# Reading a nanobody interface with a TetR family regulator

The target is a transcriptional regulator of the TetR family from Bacillota, and the sequence used here may represent just one domain of the protein. The binding site lies on its helices, where hydrophobic side chains sit among polar and charged ones.

Target sequence: MDESIKDEILQAAKEEFLTFGYQEASMRNIASKAKLTTGSLYYRFIDKAELFDAIVGQDASNLLNMFIQAQENFATFSVMKQIKEMESYTHFKMKEMIDYIYNHFDSFQLIICKSNGSKYEYFIDSMVDIEVKNTKRFIQDLKKKNIPVHDVDDNLNHILCTSLFRAIFEVVVHQMQKKEAIEYIDKVYRFYEVGWMELLGVKF

The binder is a nanobody of 116 residues, which reaches the site with its three variable loops, CDR1, CDR2 and CDR3.

Starting nanobody: EVQLQASGGGLVQAGGSLRLSCAASRSIDSKQVLGWYRQAPGKQRELVASIYPFDVLQYPDSVKGRFAISRDNAENTVYLQMNSLKPEDTAVYYCNTRRLGRRDFWGQGTQVTVSS

Here is the predicted structure of the unmutated complex.
Amino acid sequence: MDESIKDEILQAAKEEFLTFGYQEASMRNIASKAKLTTGSLYYRFIDKAELFDAIVGQDASNLLNMFIQAQENFATFSVMKQIKEMESYTHFKMKEMIDYIYNHFDSFQLIICKSNGSKYEYFIDSMVDIEVKNTKRFIQDLKKKNIPVHDVDDNLNHILCTSLFRAIFEVVVHQMQKKEAIEYIDKVYRFYEVGWMELLGVKF
Amino acid sequence: EVQLQASGGGLVQAGGSLRLSCAASRSIDSKQVLGWYRQAPGKQRELVASIYPFDVLQYPDSVKGRFAISRDNAENTVYLQMNSLKPEDTAVYYCNTRRLGRRDFWGQGTQVTVSS
Repeated sequence: MDESIKDEILQAAKEEFLTFGYQEASMRNIASKAKLTTGSLYYRFIDKAELFDAIVGQDASNLLNMFIQAQENFATFSVMKQIKEMESYTHFKMKEMIDYIYNHFDSFQLIICKSNGSKYEYFIDSMVDIEVKNTKRFIQDLKKKNIPVHDVDDNLNHILCTSLFRAIFEVVVHQMQKKEAIEYIDKVYRFYEVGWMELLGVKF
Repeated sequence: EVQLQASGGGLVQAGGSLRLSCAASRSIDSKQVLGWYRQAPGKQRELVASIYPFDVLQYPDSVKGRFAISRDNAENTVYLQMNSLKPEDTAVYYCNTRRLGRRDFWGQGTQVTVSS
């Protein structure tokens, strides 16, 4: 495929998806915007899902993998180091992820706001799932070290992790400037950190 | 509710390969996290490989580059290809699936033994 034609198709597809969302975006409209016949477009891309993947797939995978790696690295710390360094480590990794989001902002507008009907509509839920699993591991590790910790049932853990990530991604929904987004997320994260300290009965 | 049946374990010499299979009784789709875990005697069950939605793969450093997880949605099967096996890979291997926000479902384990 000619790189110039591919770039024109992807730009046309991005505009269509940003305007109408995944479900309502039209292969016919994309072909028209790229100055191609619909048949010529289908020859290059089998369907809407392949086009959407080509636009957002690498960015979705990169951010999710950054989050997984941050969690795995944190899990290599001793429990006492995890308690001592949780705030600073999380703050640093959150800023790295915010930088990535803002360097690829159109992709995350699509993923967060325009992906309903695609496999990417579950992106935030995937991050929530990772956080829920790692919170459970942390609590069990505290218990194994005989550190007093309150139990948190699975439903509450999931509810709180969901609310955290939904709040964080509001910066994309509201299209906040990066500096404003960092200040917003710092406050949201601090709110949840204090709440978790109280819920677990552990001082970080 | 979902039943998972793992198979393909056995005895293999160090440096060898094995392929584990896990058949699911229900459809595997893009809303599920799929994984393989292992447990050696006297040790905790540990993650070996997982597939998150969008085909994001997770491997611990101990197996990265040697193990590969994959899935076949048409056959409702999850695979673990294990290459360059080491004696420390000896364990019971378990497959696992989880819909996002739901509890885990575990398969029966399959024994893998790597002799030096």

Residues are numbered sequentially along each chain, without an antibody numbering scheme. All structures and effects on binding described here come from computation, and none has been checked by experiment.

Each design makes one substitution in the reference, meaning the best design so far, and is compared with it. The starting nanobody is the first reference.

## CDR2 and the neighboring CDR3 contacts

What happens when Y52F removes a hydroxyl group from CDR2? The substitution is predicted to be helpful. The binder's Y52 hydrogen-bonds to target D129 and rests against D129 and I130. F52 gives up the aspartate and lies against two target isoleucines, I68 and I130. A purely nonpolar ring probably suits these neighbors well enough to outweigh the lost hydrogen bond. Y52F is carried into the new reference.

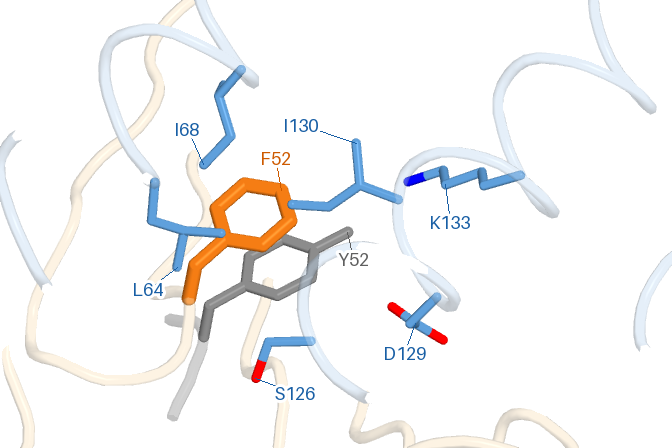
Y52F near target I68, D129 and I130, with the old side chain in gray, the new one in orange and target residues in blue. Here and below, any dashes link polar atoms that lie close in one sampled model; the text follows the consensus of the predictions, so the two can differ.

How does F52V fare at the same position? It is predicted to be very harmful. The phenylalanine touches target I68 and I130, but with valine the nanobody has no reliably modeled placement on the target. Valine is also hydrophobic, so the likely problem is that it is too short to fill the space between the isoleucines. The reference keeps F52.

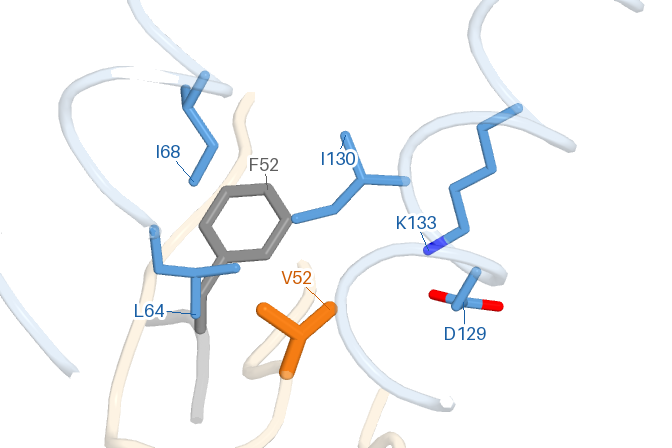
F52V with target L64, I68 and I130.

What does L100I do in CDR3? This exchange is predicted to be harmless, with no real gain either. Leucine and isoleucine both lie against target D125, S126 and D129. They have the same size and differ in where they branch, a difference this surface appears to tolerate. L100 stays in the reference.

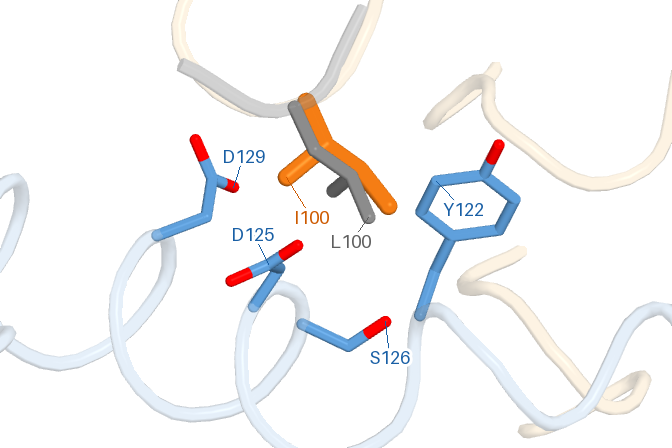
L100I beside target D125, S126 and D129.

Back in CDR2, what is the effect of F54L? The prediction is that it is very harmful. The binder's F54 nestles among target L64, K119, Y120 and F123, while its backbone hydrogen-bonds to S61. With leucine, no dependable bound arrangement emerges. A broad, flat ring can meet two aromatic residues, a leucine and the hydrocarbon stem of a lysine at once, which the smaller side chain probably cannot manage. F54 is retained.

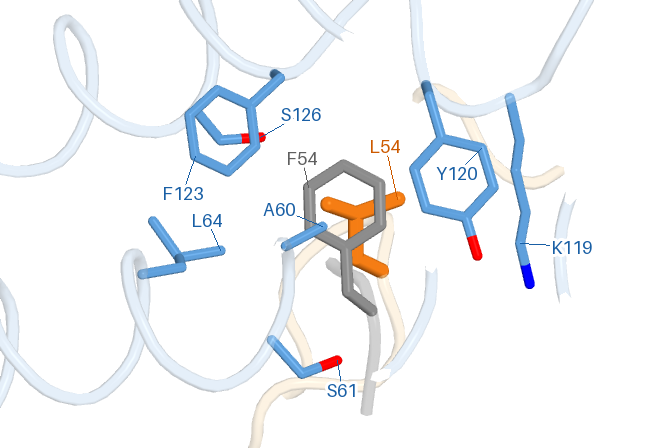
F54L among target S61, L64, K119, Y120 and F123.

## CDR3 and the surface around target D129

How does the interface respond to L100Y? Tyrosine here is predicted to be harmful. Where leucine spans target D125, S126 and D129, tyrosine rests only on D125 and reaches D129 through a backbone hydrogen bond. The binder's S30 also gains a contact with target K119, but the design still falls behind. The long ring seems to fit this stretch of helix less well than leucine, which remains in place.

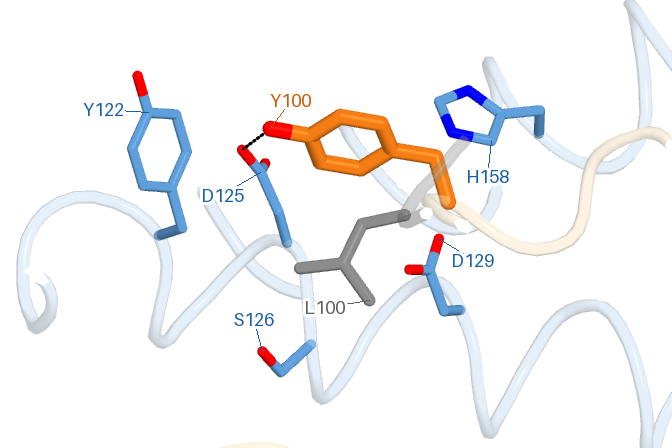
L100Y with target D125, S126 and D129.

What follows from R98Y, two residues earlier in the loop? It is predicted to be harmful. The binder's R98 forms a salt bridge with target D129, although it also sits near the positive charge of target K133. Tyrosine removes that possible repulsion and leans on K133, but it loses the salt bridge, and the binder's L100 loses contact with D125 and S126. Arginine's pairing with D129 appears to be worth more than its awkward neighbor costs, and the reference keeps it.

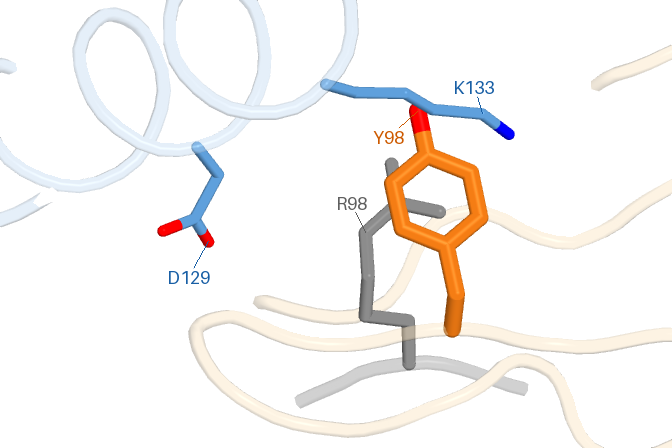
R98Y next to target D129 and K133.

What about L100T, which brings in a small polar side chain? This substitution is predicted to be harmful. Threonine touches target D129 and hydrogen-bonds to it, but gives up leucine's contacts with D125 and S126. The new bond probably fails to repay the lost coverage, since an exposed aspartate can already find such partners in water. The reference is unchanged.

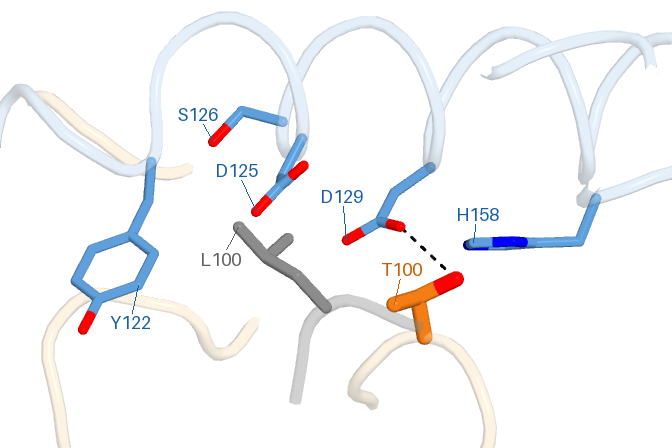
L100T near target D125, S126 and D129.

## The flank of CDR2 and both loops' central contacts

What does Q58Y do toward the end of CDR2? It is predicted to be helpful. The binder's Q58 has a hydrogen bond to target E72, whereas Y58 lies against I68 and Q69 and hydrogen-bonds to Q69. Elsewhere in the loop, F52 gains target L64, F54 gains target S126, and D55 forms a salt bridge with target K119. The benefit could come from covering I68, from the resettling of the loop, or from both. The reference now carries Y52F + Q58Y.

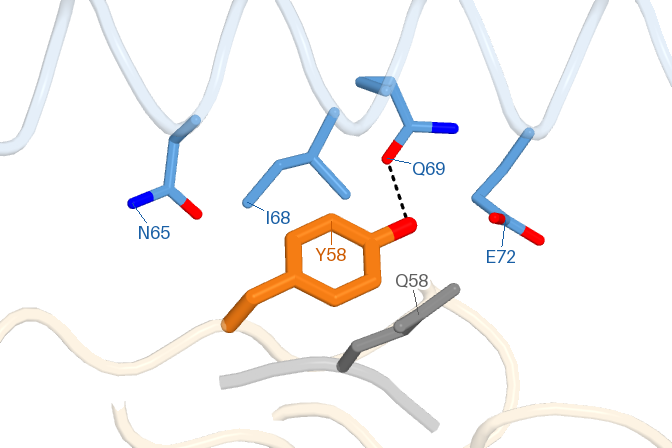
Q58Y beside target I68, Q69 and E72.

How does L100N compare with this reference? Asparagine is predicted to be harmful. Leucine's contacts with target D125, S126 and D129 all disappear, leaving a backbone hydrogen bond to target H158. A short polar amide seems a poor replacement for the surface that leucine provides, and L100 stays.

CDR2 also rearranges. The F52, F54 and D55 contacts that arrived with Q58Y are lost. Instead, the binder's P53 touches target S126, the F54 backbone bonds to S61, and V56 meets N65.

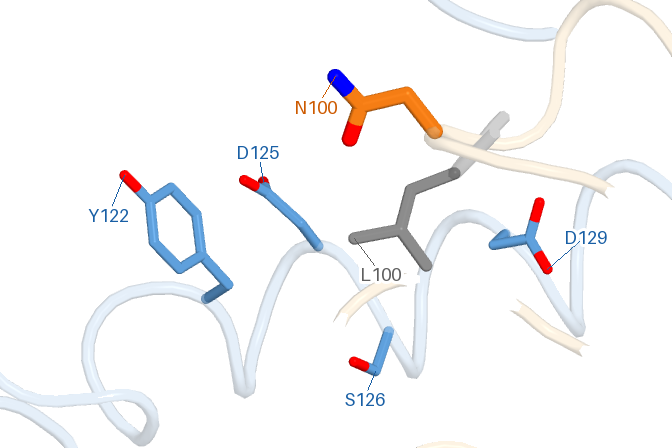
L100N with target D125, S126 and D129.

What is the result of F52L in CDR2? The prediction marks it as very harmful. In the reference, F52 contacts target L64, I68 and I130, but the leucine design has no trustworthy modeled complex. Leucine is longer than valine and still does not replace the ring. Since tyrosine and phenylalanine both support a bound model, aromatic size and shape appear to matter here beyond hydrophobicity alone. F52 remains.

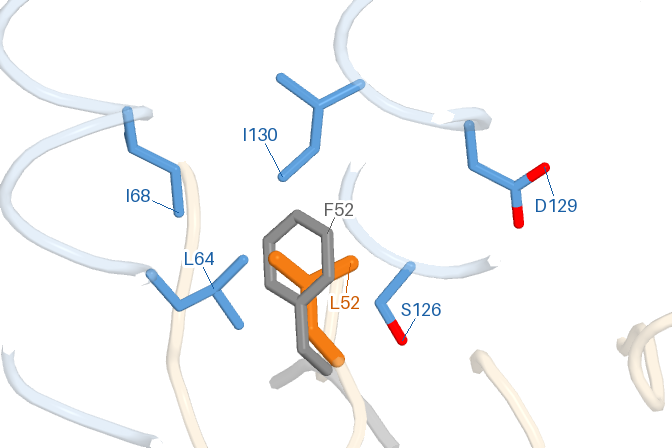
F52L among target L64, I68 and I130.

How does L100F play out in CDR3? It is predicted to be very harmful. Phenylalanine touches the same target residues as leucine, D125, S126 and D129, so its own contacts do not explain the result. Two backbone hydrogen bonds vanish elsewhere, from binder L57 to target N65 and from binder G101 to target D129. The ring may be accommodated at the expense of the surrounding backbone, though it is unclear why it fares worse than tyrosine. The reference keeps leucine.

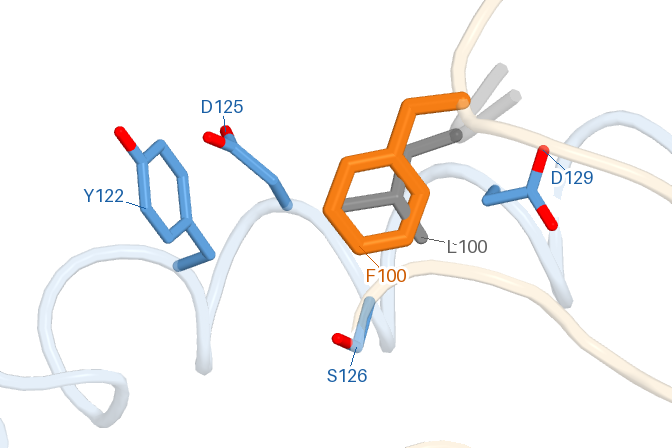
L100F against target D125, S126 and D129.

What does D55Y bring to CDR2? This change is predicted to be harmful. The binder's D55 has a salt bridge with target K119, which tyrosine only grazes. F52 picks up target S126, but F54 loses it and Y58 no longer rests on Q69. Trading a complementary charge for a bulky ring with little to lie against is a plausible cause. D55 is kept.

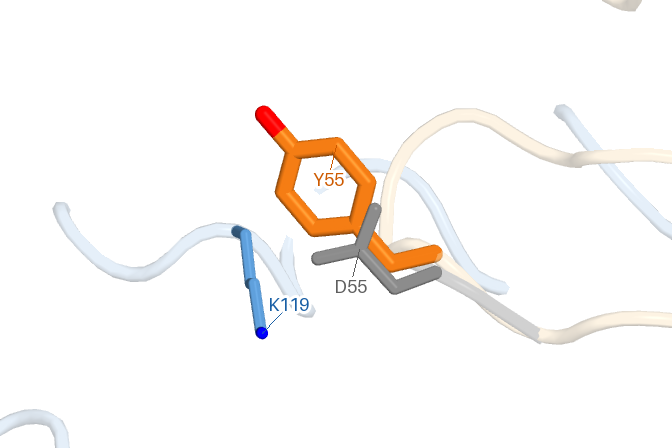
D55Y near target K119.

What happens with proline, in L100P? The substitution is predicted to be harmful. Of leucine's three target partners, proline retains only D129, and CDR2 rearranges just as it does with L100N. Proline has a short reach and restricts the backbone, and either property could keep CDR3 from lying well along the helix. L100 stays.

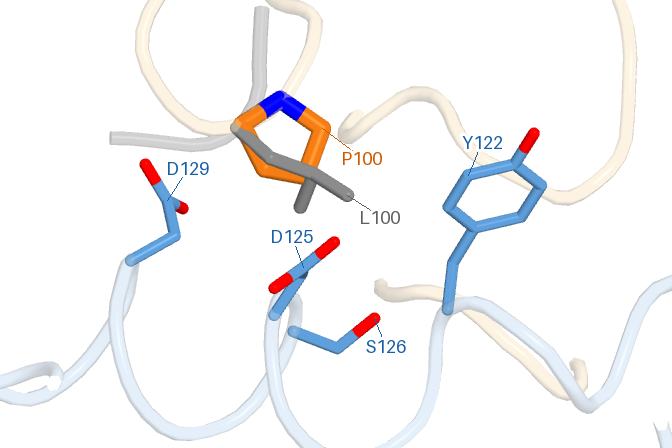
L100P beside target D125, S126 and D129.

How does Y58N change the picture in CDR2? It is predicted to be harmless, leaving the design about level with the reference. Asparagine still touches target I68 but loses both the packing and the hydrogen bond with Q69. The binder's V56 gains N65 and I68, and the F54 backbone bonds to S61, while the F52, F54 and D55 contacts that came with Q58Y disappear.

Neither the tyrosine ring nor its bond to Q69 therefore seems essential. Contact with I68, which both residues make, may count for more. With no clear gain, Y58 remains.

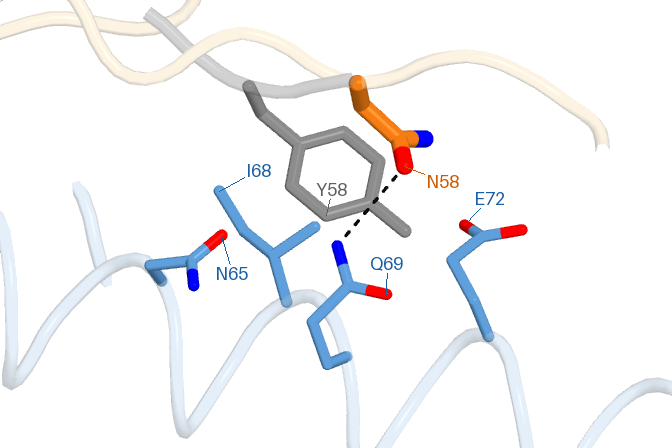
Y58N with target I68, Q69 and E72.

What does reversing a charge with R98D do in CDR3? It is predicted to be very harmful. Arginine lies against target D129 and K133 and forms a salt bridge with D129. Aspartate pairs with K133 instead, the nanobody shifts on the target, and CDR2 rearranges as it does with L100N. One salt bridge evidently need not be worth another. Both replacements at position 98 lose D129, which suggests that this is the partner that matters. R98 is retained.

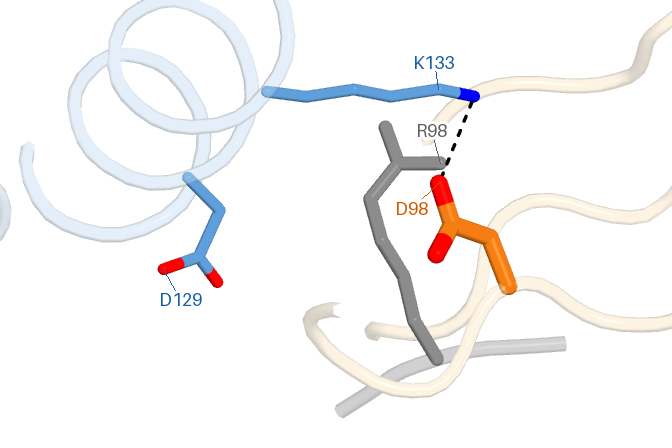
R98D with target D129 and K133.

## CDR1

What comes of S30F in CDR1? The substitution is predicted to be helpful. Serine has no consistent contact with the target, whereas phenylalanine lies against target K119 and Y122. A ring suits both the hydrocarbon stem of a lysine and another aromatic side chain, so it probably extends the interface.

CDR2 again shows the rearrangement seen with L100N, including loss of the salt bridge between binder D55 and target K119. Because this pattern accompanies both gains and losses, it is a poor guide to the outcome. S30F joins the reference.

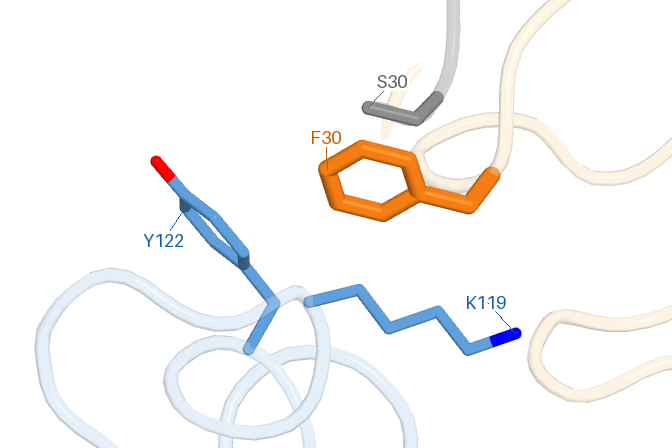
S30F next to target K119 and Y122.

## The whole interface

The best design overall is S30F + Y52F + Q58Y. It is predicted to bind far better than the starting nanobody, and its interface is modeled with confidence.

Final nanobody: EVQLQASGGGLVQAGGSLRLSCAASRSIDFKQVLGWYRQAPGKQRELVASIFPFDVLYYPDSVKGRFAISRDNAENTVYLQMNSLKPEDTAVYYCNTRRLGRRDFWGQGTQVTVSS

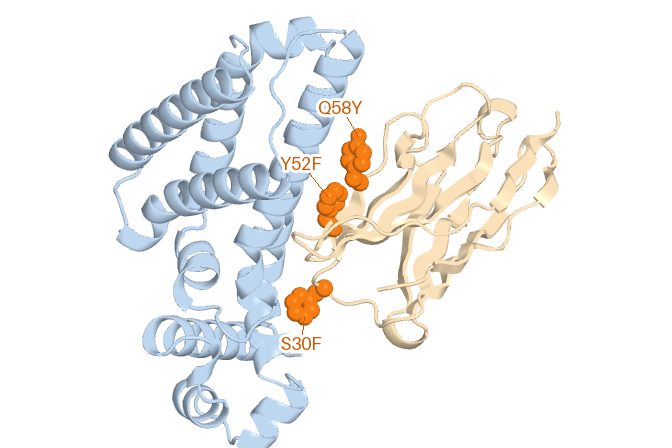
The whole final complex, with the target in pale blue, the binder in pale orange and the side chains that differ from the start as orange spheres.

The predictions favor an aromatic core in CDR2, with binder F52 against target I68 and I130, and F54 among target L64, K119, Y120 and F123. Position 58 accepts tyrosine or asparagine, both touching I68, and in the final model Y58 also rests on E72. Aspartate is preferred to tyrosine at 55, even though its salt bridge comes and goes. In CDR1, phenylalanine at 30 covers target K119 and joins binder K31 against Y122.

In CDR3, the predictions favor arginine at 98, paired with target D129, and leucine or isoleucine at 100, spanning D125, S126 and D129. The final model supports these with hydrogen bonds from the binder's G101 backbone to D129 and from framework Y37 to target K133. The choices to avoid are smaller aliphatic side chains in place of the rings at 52 and 54, tyrosine or a negative charge at 98, and aromatic rings, small polar residues or proline at 100.